Predicted effects of mutations in a nanobody against a ricin B lectin domain-containing protein from Marasmiineae

The site on this target sets a mixed chemical problem. Tryptophan and tyrosine rings offer broad, flat surfaces, and small apolar patches lie between them. Around these sit polar loop residues, an arginine and aspartates, whose hydrogen-bonding groups and charges need suitable partners or room to stay in water. A binder has to cover the apolar surface without burying polar groups that find no partner. The target is a ricin B lectin domain-containing protein from Marasmiineae, a member of a fold family best known for binding sugars. The binder is a nanobody, a single antibody domain that reaches its target mainly through three loops, CDR1, CDR2 and CDR3.

Both the structures and the outcomes below are computed by prediction, not measured in an assay. Each mutant is compared with the parent sequence, the best design so far. A mutant predicted to be better becomes the new parent; otherwise the parent stays as it is. Residues are numbered sequentially along each chain, so the nanobody numbers may differ from those of standard antibody schemes.

Target sequence: MLDVLLPLLHIRREVPSHPYINRTPFKAAVRFSFENLLSTSFTNLFAMAPTEIVQSGQTYRIINASSGTLLDLSQDDNRSIIGWPRNDGANQRWTVTWAGDGWTFKSVSSGMYLGIADNAVNGVPLIAKQDPTIWHIWHDQMNNENYRVYIPNTVQNWDLYDYGSKRPGDPVTLWTAWNGVHQTWKFEPV

Starting nanobody sequence: QVQLQESGGGLVQAGGSLRLSCAASGSISSFDVMGWYRQAPGKQRELVAAIFSFGGTIYANSVKGRFTISRDNAANTVYLQMNSLKPEDTAVYYCNVYRKGPGYREDDYWGQGTQVTVSS

The two are predicted to dock like this:
């Protein structure tokens, strides 16, 4: 019994998630294995499956989808995580690595990891820390090209403060997820 | 103001099932996040499951595959189907609904809780 192409059997616009990226289907299309045989199962498979942008060990600029500013480790204190206009500096580049139960984000400029300043409550700022923090990355269900980043097993995700203000130095905090575009991010490979 | 009333808790033997309901006194269609939390004696309250109006669900690792969150906007009710219950699921279960309002407003409503006890 040969498997057939999954995209040919799906009529929905659900994008298959990378095994390392969490996806919660709003109206999930059940993945189908086509049990009836075709003579070949390998034509066009490589042309149809989109490559997941977020890959372990890769480095990214991380761009707020509302403001267009970048996730930035402040050069003033090498601790604060802020939104800042693009400057191509190492402090705006993040190495993203799968750690078995989630992702870590390591600053290229400092070697420090993204974490939170305090317990995971609304408004707590993101900071750079020596010890890694585990994060969960999800495709945003409203726009699957964008991502949300959560503290695992919570409803709190990254939030560019003040509805995604473009103001340089605007803090990145945790906040309960809602449909604000400023809680969504684009991963741009470097 | 929205009032939340949980029901469906009780005593059940391990391996059994319960369905929790959270009836809201007003429309739930405008809320961004609806969820179930639990708190066992001497422990911090923890998320069990959440459903987002903008898409998707989240489950705590300890309940994935056993619990299912759902909602019925017409009935203004959020549900938690709990299958394959274990003694470690024993807790008070709280319903929560959250809505981000304009400016600094947040509507964050909690029920009074319903006890779930799972015996061996």
């Amino acid at each position: 019994m040969l498997d057939v192409l999954l995209p040919l059997l799906h009529i929905r616009r659900e994008v298959p998630s990378h095994p390392y990226i969490n996806r919660t289907p709003f109206k999930a299309a059940v993945r189908f294995s086509f049990e009836n045989l075709l003579s070949t199962s390998f034509t066009n498979l490589f042309a149809m499956a989109p490559t997941e942008i977020v890959q372990s060990g890769q480095t990214y600029r991380i761009i707020n989808a509302s403001s267009g500013t970048l996730l930035d480790l402040s050069q003033d204190d090498n601790r604060s995580i802020i939104g800042w206009p693009r400057n191509d500096g190492a402090n705006q580049r993040w190495t993203v690595t799968w750690a078995g139960d989630g992702w870590t984000f390591k600053s290229v400029s400092s070697g420090m990891y993204l974490g939170i300043a305090d317990n995971a409550v609304n408004g707590v700022p993101l900071i750079a820390k020596q010890d890694p923090t585990i994060w969960h990355i999800w495709h945003d269900q409203m726009n699957n090209e964008n991502y949300r980043v959560y503290i695992p097993n919570t409803v709190q995700n990254w939030d560019l403060y003040d509805y995604g203000s473009k103001r340089p130095g605007d803090p990145v905090t945790l906040w309960t997820a809602w449909n604000g575009v400023h809680q969504t991010w684009k991963f741009e490979p470097v | 103001q929205v009032q939340l009333q949980e029901s469906g808790g009780g005593l059940v033997q391990a391996g059994g099932s319960l369905r929790l309901s959270c009836a809201a006194s007003g429309s739930i269609s405008s809320f961004d996040v609806m969820g179930w939390y639990r708190q066992a004696p001497g422990k911090q309250r923890e998320l069990v499951a959440a459903i987002f109006s903008f898409g998707g669900t989240i489950y705590a690792n300890s309940v994935k595959g056993r619990f299912t969150i759902s909602r019925d906007n017409a009935a203004n009710t959020v549900y938690l189907q709990m299958n394959s219950l274990k003694p470690e699921d024993t807790a008070v279960y709280y319903c929560n609904v959250y809505r981000k309002g304009p400016g600094y407003r947040e509507d964050d409503y909690w029920g009074q809780g319903t006890q779930v006890t799972v015996s061996s």

In the model of the starting complex, CDR1 and CDR2 of the binder supply mostly apolar contacts, with F52 and F54 at the centre of CDR2. CDR3 adds hydrogen bonds from Y98, K100 and E106, and framework residue L47 lies against target residues T154 and V155.

1. Here Y to Q at position 98 is predicted to lower binding by a large margin. Position 98 is in CDR3, where the parent's Y98 hydrogen-bonds to target W175 and lies against target T176. In the mutant, Q98 hydrogen-bonds to T176 instead, and the whole pose shifts. The binder's Y104 gains a side-chain hydrogen bond to the backbone of target D162, while G101 loses its backbone hydrogen bond to target Y163. Glutamine is polar but has no aromatic ring, so the likely cost is the broad contact surface that tyrosine provides.

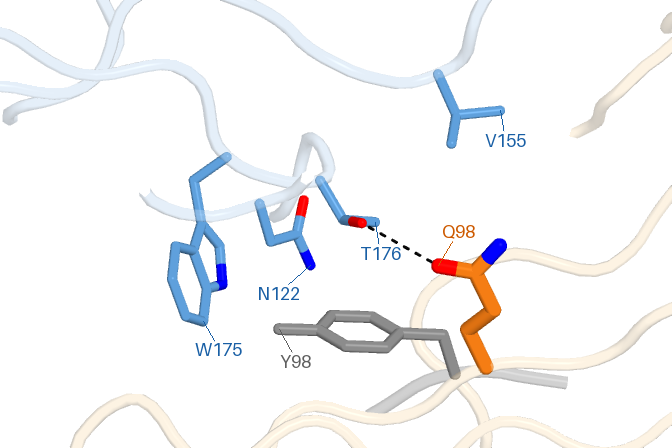
Close-up of Y to Q at position 98, with the old side chain in gray, the new one in orange, and target residues N122, V155, W175 and T176 in blue. Dashes in these pictures mark polar contacts in a single prediction; some don't hold up in repeat predictions, and the text doesn't count them.

2. With D to N at position 32 and G to K at position 103 installed, the binder is predicted to prove a far inferior one. Position 32 is in CDR1 and position 103 in CDR3. The modelled contacts at both sites survive: N32 still rests on target W178, as D32 does, and K103 keeps the backbone hydrogen bond that G103 makes to target Y163. The visible losses are at the binder's F54, which no longer touches target R148, A177 or W178. Together the mutations remove a negative charge and add a positive one, which may disfavor this interface, but the contacts do not show how, and the pair cannot be separated.

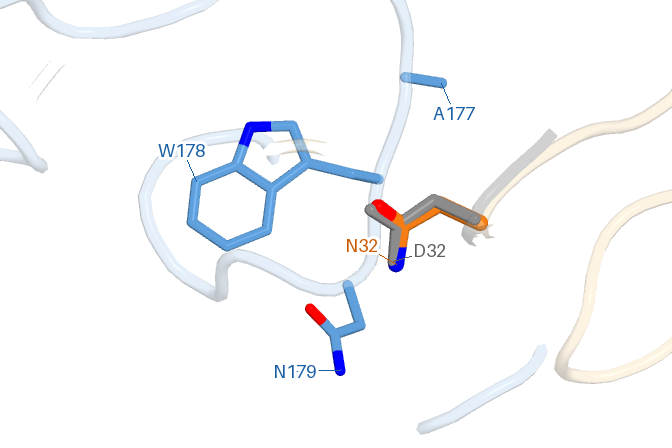
Close-up of D to N at position 32, with target residues A177, W178 and N179.

3. The outcome of V to I at position 33 and F to I at position 54 for engagement of the target is a large predicted loss. Position 33 is in CDR1 and position 54 in CDR2. I33 keeps the contact that V33 has with target V155. Position 54 changes much more: F54 covers target M142, R148, A177, W178 and N179, whereas I54 reaches only M142. The pose shifts, L47 leaves V155, and G101 loses its backbone hydrogen bond to Y163. The lost coverage around position 54 plausibly contributes, though the two mutations are not tested apart.

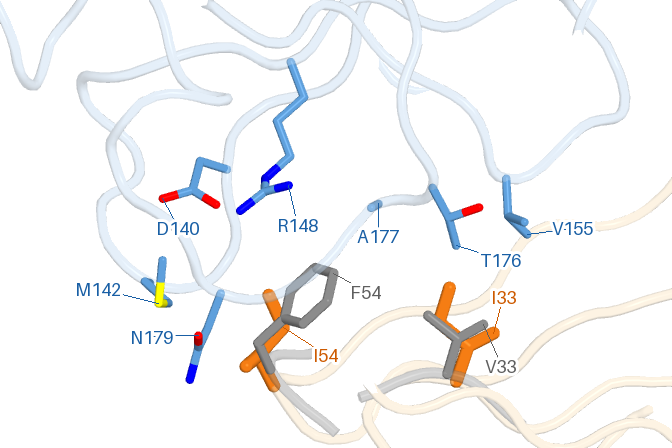
Close-up of V to I at position 33 and F to I at position 54, with target residues D140, M142, R148, V155, T176, A177 and N179.

4. All told, the D to E variant at position 32 is predicted to bind the target much more weakly. In the parent sequence, D32 of CDR1 sits against the ring of target W178. The mutant yields no reliable placement of the binder, so no new contacts can be described for E32. Glutamate carries the same charge as aspartate and is only one carbon longer, which suggests that the size of the side chain matters here as well as its charge.

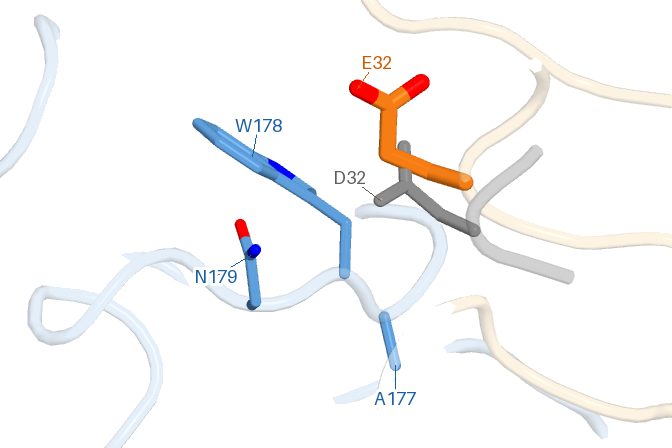
Close-up of D to E at position 32, with target residues A177, W178 and N179.

5. F to Y at position 52 and G to H at position 56 vs. the parent sequence: far weaker, by prediction. Both positions are in CDR2. F52 rests on target V155 and A177, two small apolar residues, while G56 only grazes target Q141. The prediction gives no dependable pose for the double mutant, so the fate of these contacts is unknown. Tyrosine brings a polar hydroxyl to an apolar contact, and histidine puts a ring where there was no side chain. Either change could be costly, and the result does not say which one is.

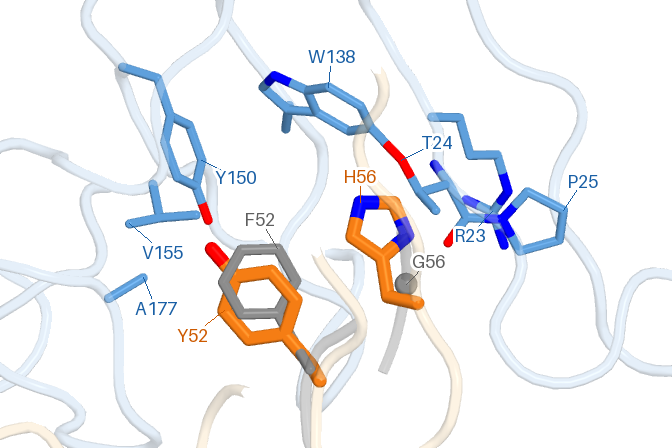
Close-up of F to Y at position 52 and G to H at position 56, laid onto the earlier design's pose, with target residues R23, T24, P25, W138, Y150, V155 and A177.

6. The binder with G to L at position 101 is predicted to outbind the parent sequence. This CDR3 glycine makes a backbone hydrogen bond to target Y163. L101 loses that bond and has only a marginal contact with Y163, so the new side chain adds little directly. The pose shifts, however, and the neighboring Y104 of the binder now lies against target D162 and Y163. The benefit may therefore be indirect, arriving through Y104. L101 is carried forward in the parent sequence.

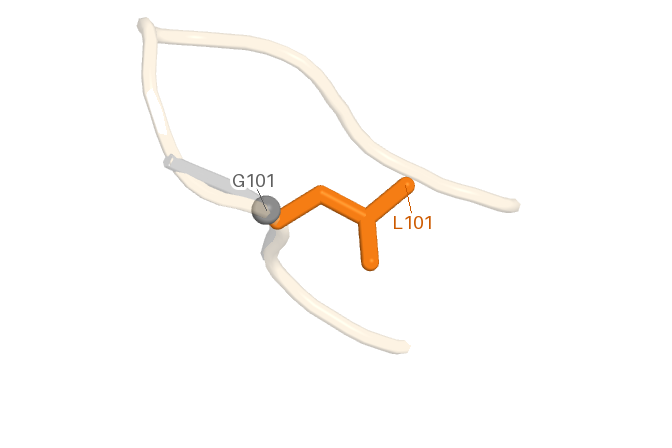
Close-up of G to L at position 101, with no target residue near enough to be drawn.

7. Here F to L at position 52 and F to V at position 54 are together predicted to raise binding. Both replace a large aromatic ring in CDR2 with a smaller aliphatic side chain. L52 moves from target V155 and A177 to target Y150. V54 gives up M142 and A177 but keeps R148, W178 and N179. Elsewhere V33 gains contact with target T176, while K100 exchanges its hydrogen bond to Y163 for packing against the same residue and leaves W175. The contacts show losses as well as gains, so they explain the result only in part; a better fit of the smaller side chains is one possibility. The two mutations are not separated, and both enter the parent sequence.

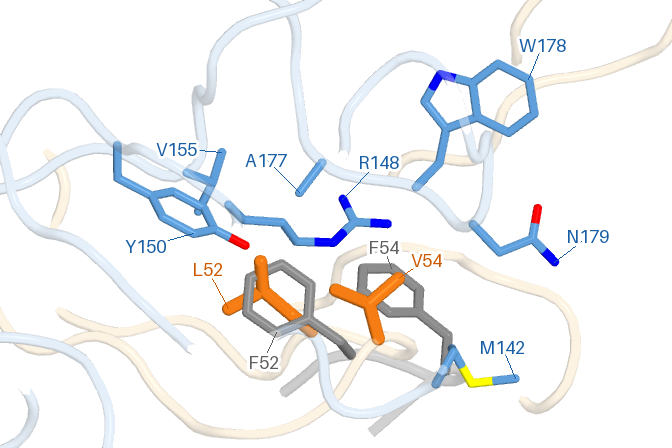
Close-up of F to L at position 52 and F to V at position 54, with target residues M142, R148, Y150, V155, A177, W178 and N179.

8. With V to D at position 54 installed, the binder is predicted to prove a far inferior one. V54 lies against target R148, W178 and N179. D54 instead touches target Q141 and comes close to target D140, which carries the same negative charge. The pose shifts, L52 loses Y150, and Y104 loses a backbone hydrogen bond to Y163. Repulsion between the two acidic groups, together with the loss of an apolar side chain, is the probable reason.

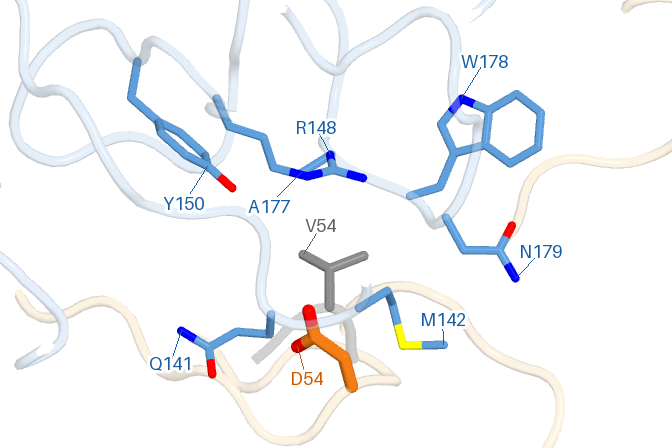
Close-up of V to D at position 54, with target residues Q141, M142, R148, Y150, A177, W178 and N179.

9. The outcome of Y to P at position 59 for engagement of the target is, by prediction, essentially no change. Y59 lies toward the end of CDR2 and makes only a loose contact with target N153; P59 makes no lasting contact at all. The side effects are mixed: E106 gains a hydrogen bond to target W175, while V33 leaves T176 and I58 leaves V155. Since Y59 contributes so little contact, its replacement plausibly costs little. The mutation is not carried forward, and Y59 stays in the parent sequence.

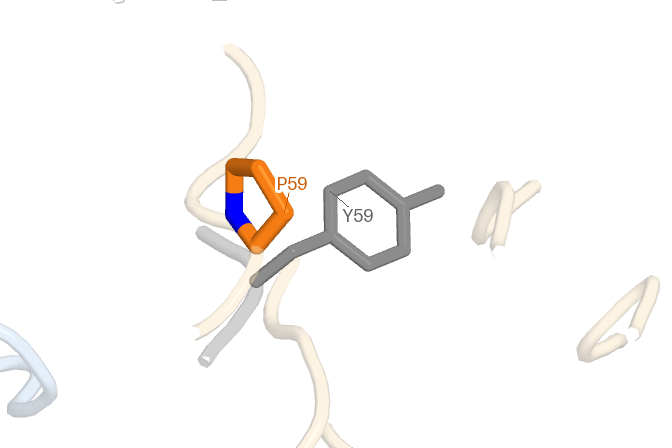
Close-up of Y to P at position 59, with no target residue near enough to be drawn.

10. All told, the variant with L to K at position 52 and Y to D at position 98 is predicted to bind the target much more weakly. In the parent sequence, L52 of CDR2 rests on target Y150, while Y98 of CDR3 hydrogen-bonds to W175 and packs against T176. No trustworthy pose emerges for the mutant, so its contacts cannot be read. Both mutations put a charge where the parent has an uncharged side chain in contact with the target, a plausible source of the loss. How much each contributes is unknown.

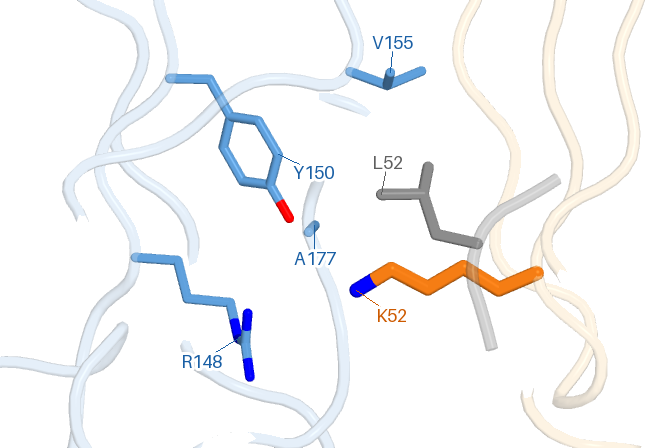
Close-up of L to K at position 52, laid onto the earlier design's pose, with target residues R148, Y150, V155 and A177.

11. G to Y at position 56 vs. the parent sequence: far weaker, by prediction. G56, in CDR2, passes close to target P16, S17, W138 and Q141 without firm contact. Y56 makes real contacts of its own, with T24, W138 and Q141. The surroundings pay for them: L47 leaves N153, I58 leaves Y150, and N61 loses its backbone hydrogen bond to N153. The bulk of the tyrosine probably disturbs the rest of the interface more than its own contacts repay.

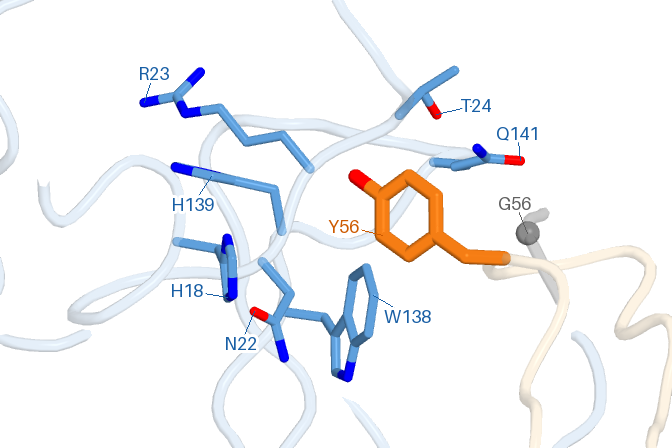
Close-up of G to Y at position 56, with target residues H18, N22, R23, T24, W138, H139 and Q141.

12. The binder with G to P at position 55 is predicted to underperform the parent sequence by a wide margin. G55, in CDR2, makes a backbone hydrogen bond to target Q141. P55 loses it and lies against W138 and Y150 instead, while V54 gains a backbone hydrogen bond to Y150. At the same time L47 leaves N153, V54 leaves N179 and I58 leaves V155. Proline is far more rigid than glycine, and that stiffness may keep the loop from holding its neighbors in place.

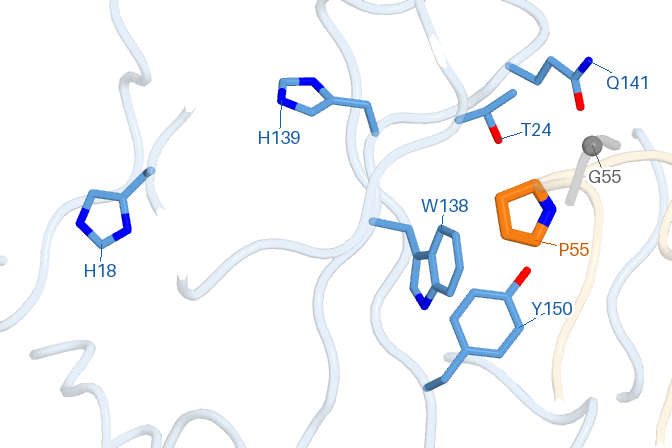
Close-up of G to P at position 55, with target residues H18, T24, W138, H139, Q141 and Y150.

13. Here L to F at position 52 and G to N at position 56 are together predicted to lower binding substantially. F52 returns to target V155 and A177, the contacts phenylalanine has in the starting design, and gives up Y150. N56 now lies against Q141. The pose shifts, V33 loses T176, and V54 loses R148 and W178. The larger ring at position 52 may fit poorly beside V54, but the added side chain at position 56 could equally be responsible.

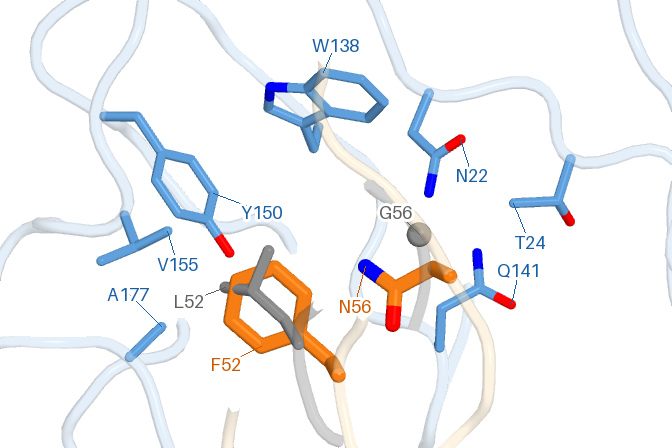
Close-up of L to F at position 52 and G to N at position 56, with target residues N22, T24, W138, Q141, Y150, V155 and A177.

14. With K to M at position 100 installed, the binder is predicted to prove a far inferior one. K100, in CDR3, lies against the aromatic rings of target Y163 and W178. The mutant has no pose that can be relied on, so what M100 does is not known. Methionine is also long and flexible but carries no charge, which points to the positive charge of lysine as the feature that is missed.

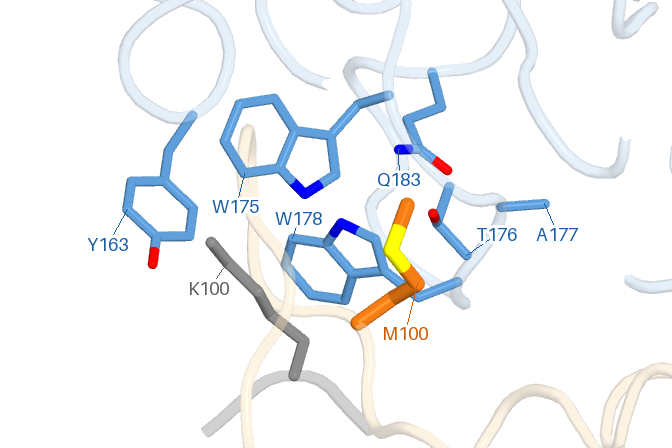
Close-up of K to M at position 100, laid onto the earlier design's pose, with target residues Y163, W175, T176, A177, W178 and Q183.

15. The outcome of V to L at position 33 for engagement of the target is a large predicted loss. V33, in CDR1, touches target V155 and T176; L33 keeps V155 but not T176. The effects spread to other binder residues, as L47 leaves N153 and V155 and I58 leaves Y150. Leucine is as apolar as valine but larger, so the likely problem is lack of space.

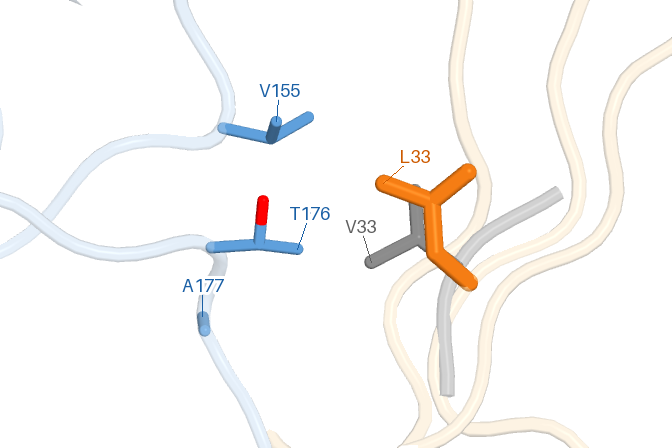
Close-up of V to L at position 33, with target residues V155, T176 and A177.

16. All told, the G to S variant at position 55 is predicted to bind the target more strongly. The backbone hydrogen bond from G55 to target Q141 is no longer present at this position. In its place S55 forms a hydrogen bond to target Y150 and packs against it. The only other listed loss is the contact of I58 with V155. A small polar side chain that finds a partner on Y150 is a reasonable explanation. S55 is carried forward in the parent sequence.

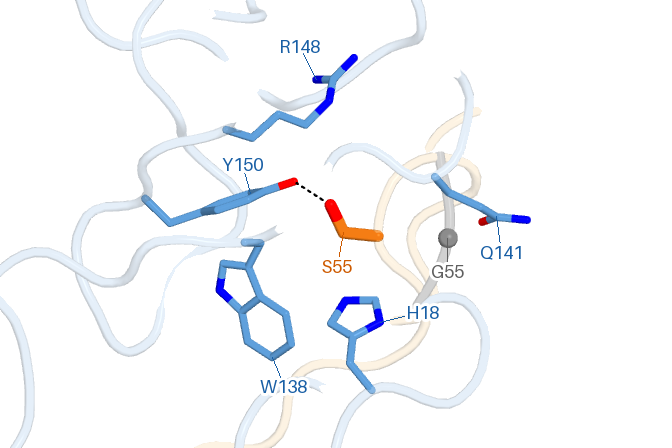
Close-up of G to S at position 55, with target residues H18, W138, Q141, R148 and Y150.

17. D to G at position 32 and L to T at position 52 vs. the parent sequence: far weaker, by prediction. D32 lies against target W178, and L52 now rests on both Y150 and V155. The double mutant has no well-defined pose, so neither new residue can be assigned contacts. Glycine removes the charged side chain at position 32, and threonine is smaller and more polar than leucine at position 52. Each is a plausible cause, and the result does not divide the loss between them.

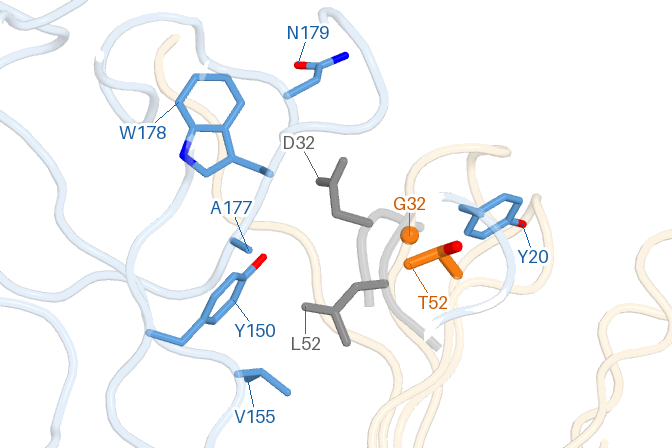
Close-up of D to G at position 32 and L to T at position 52, laid onto the earlier design's pose, with target residues Y20, Y150, V155, A177, W178 and N179.

18. The binder with L to S at position 52 is predicted to underperform the parent sequence by a wide margin. L52 packs against target Y150 and V155, whereas S52 has only a faint contact with Q141. G56 gains a backbone hydrogen bond to Q141, but L47 leaves V155, I58 leaves Y150, and N61 loses its backbone hydrogen bond to N153. Serine is small and polar, so it probably cannot replace the apolar surface that leucine offers.

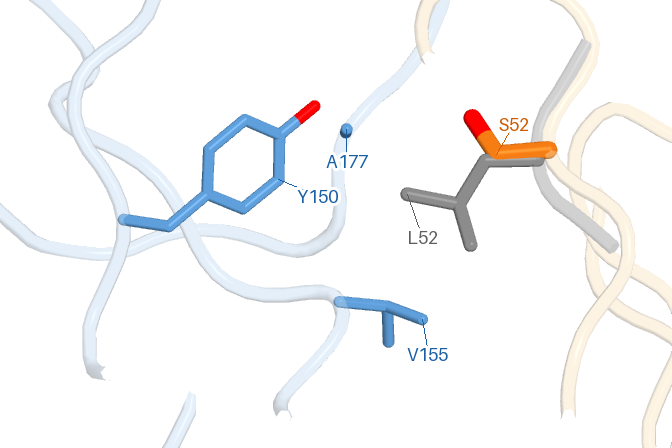
Close-up of L to S at position 52, with target residues Y150, V155 and A177.

The best design overall is therefore the parent sequence that carries L52, V54, S55 and L101. It is predicted to be far better than the starting nanobody.

Final nanobody sequence: QVQLQESGGGLVQAGGSLRLSCAASGSISSFDVMGWYRQAPGKQRELVAAILSVSGTIYANSVKGRFTISRDNAANTVYLQMNSLKPEDTAVYYCNVYRKLPGYREDDYWGQGTQVTVSS

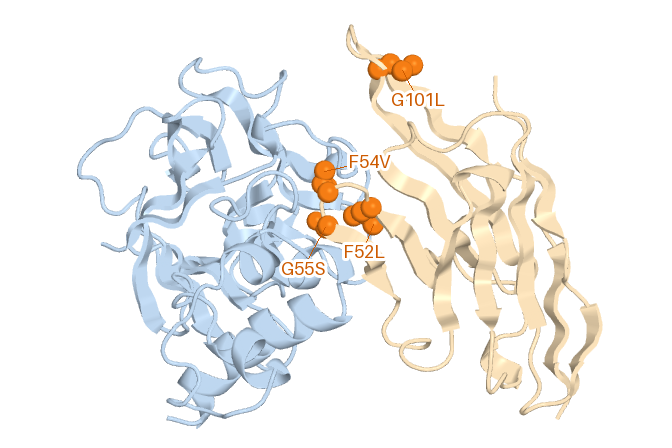
The whole final complex, with the target in pale blue, the binder in pale orange, and the side chains that differ from the start as orange spheres.

For this target, the predictions favor a compact apolar center in CDR2, flanked by an acidic residue in CDR1 and by aromatic and basic residues in CDR3. Position 52 favors leucine, which rests on target Y150 and V155. Serine alone is much worse there, and threonine, lysine, tyrosine and a return to phenylalanine all fail, though only in pairs. Position 54 favors valine against R148, W178 and N179. An acidic residue there is best avoided, since D140 is close by. The gains from L52 and V54 were never separated.

Position 55 favors a small polar side chain that can hydrogen-bond to Y150, and disfavors proline. Position 56 favors glycine: tyrosine alone is costly, and histidine and asparagine appear only in losing pairs.

In CDR1, position 33 favors valine. Leucine is too much there, and isoleucine is doubtful because it was tried only alongside another mutation. Position 32 favors aspartate beside W178, where even glutamate fails; asparagine and glycine also lose, but in pairs.

In CDR3, position 98 favors tyrosine, for its contact with W175 and T176, and position 100 favors lysine beside Y163 and W178. Leucine at position 101 helps, perhaps by way of Y104. Lysine at position 103 remains unresolved, because it was tested only together with a change at position 32. Position 59 has little contact and tolerates proline, so it offers more freedom than the others.

The general caution is that new contacts alone do not make a better binder here. Y56 and P55 both gain contacts of their own while their neighbors lose theirs, and both are predicted to be much weaker.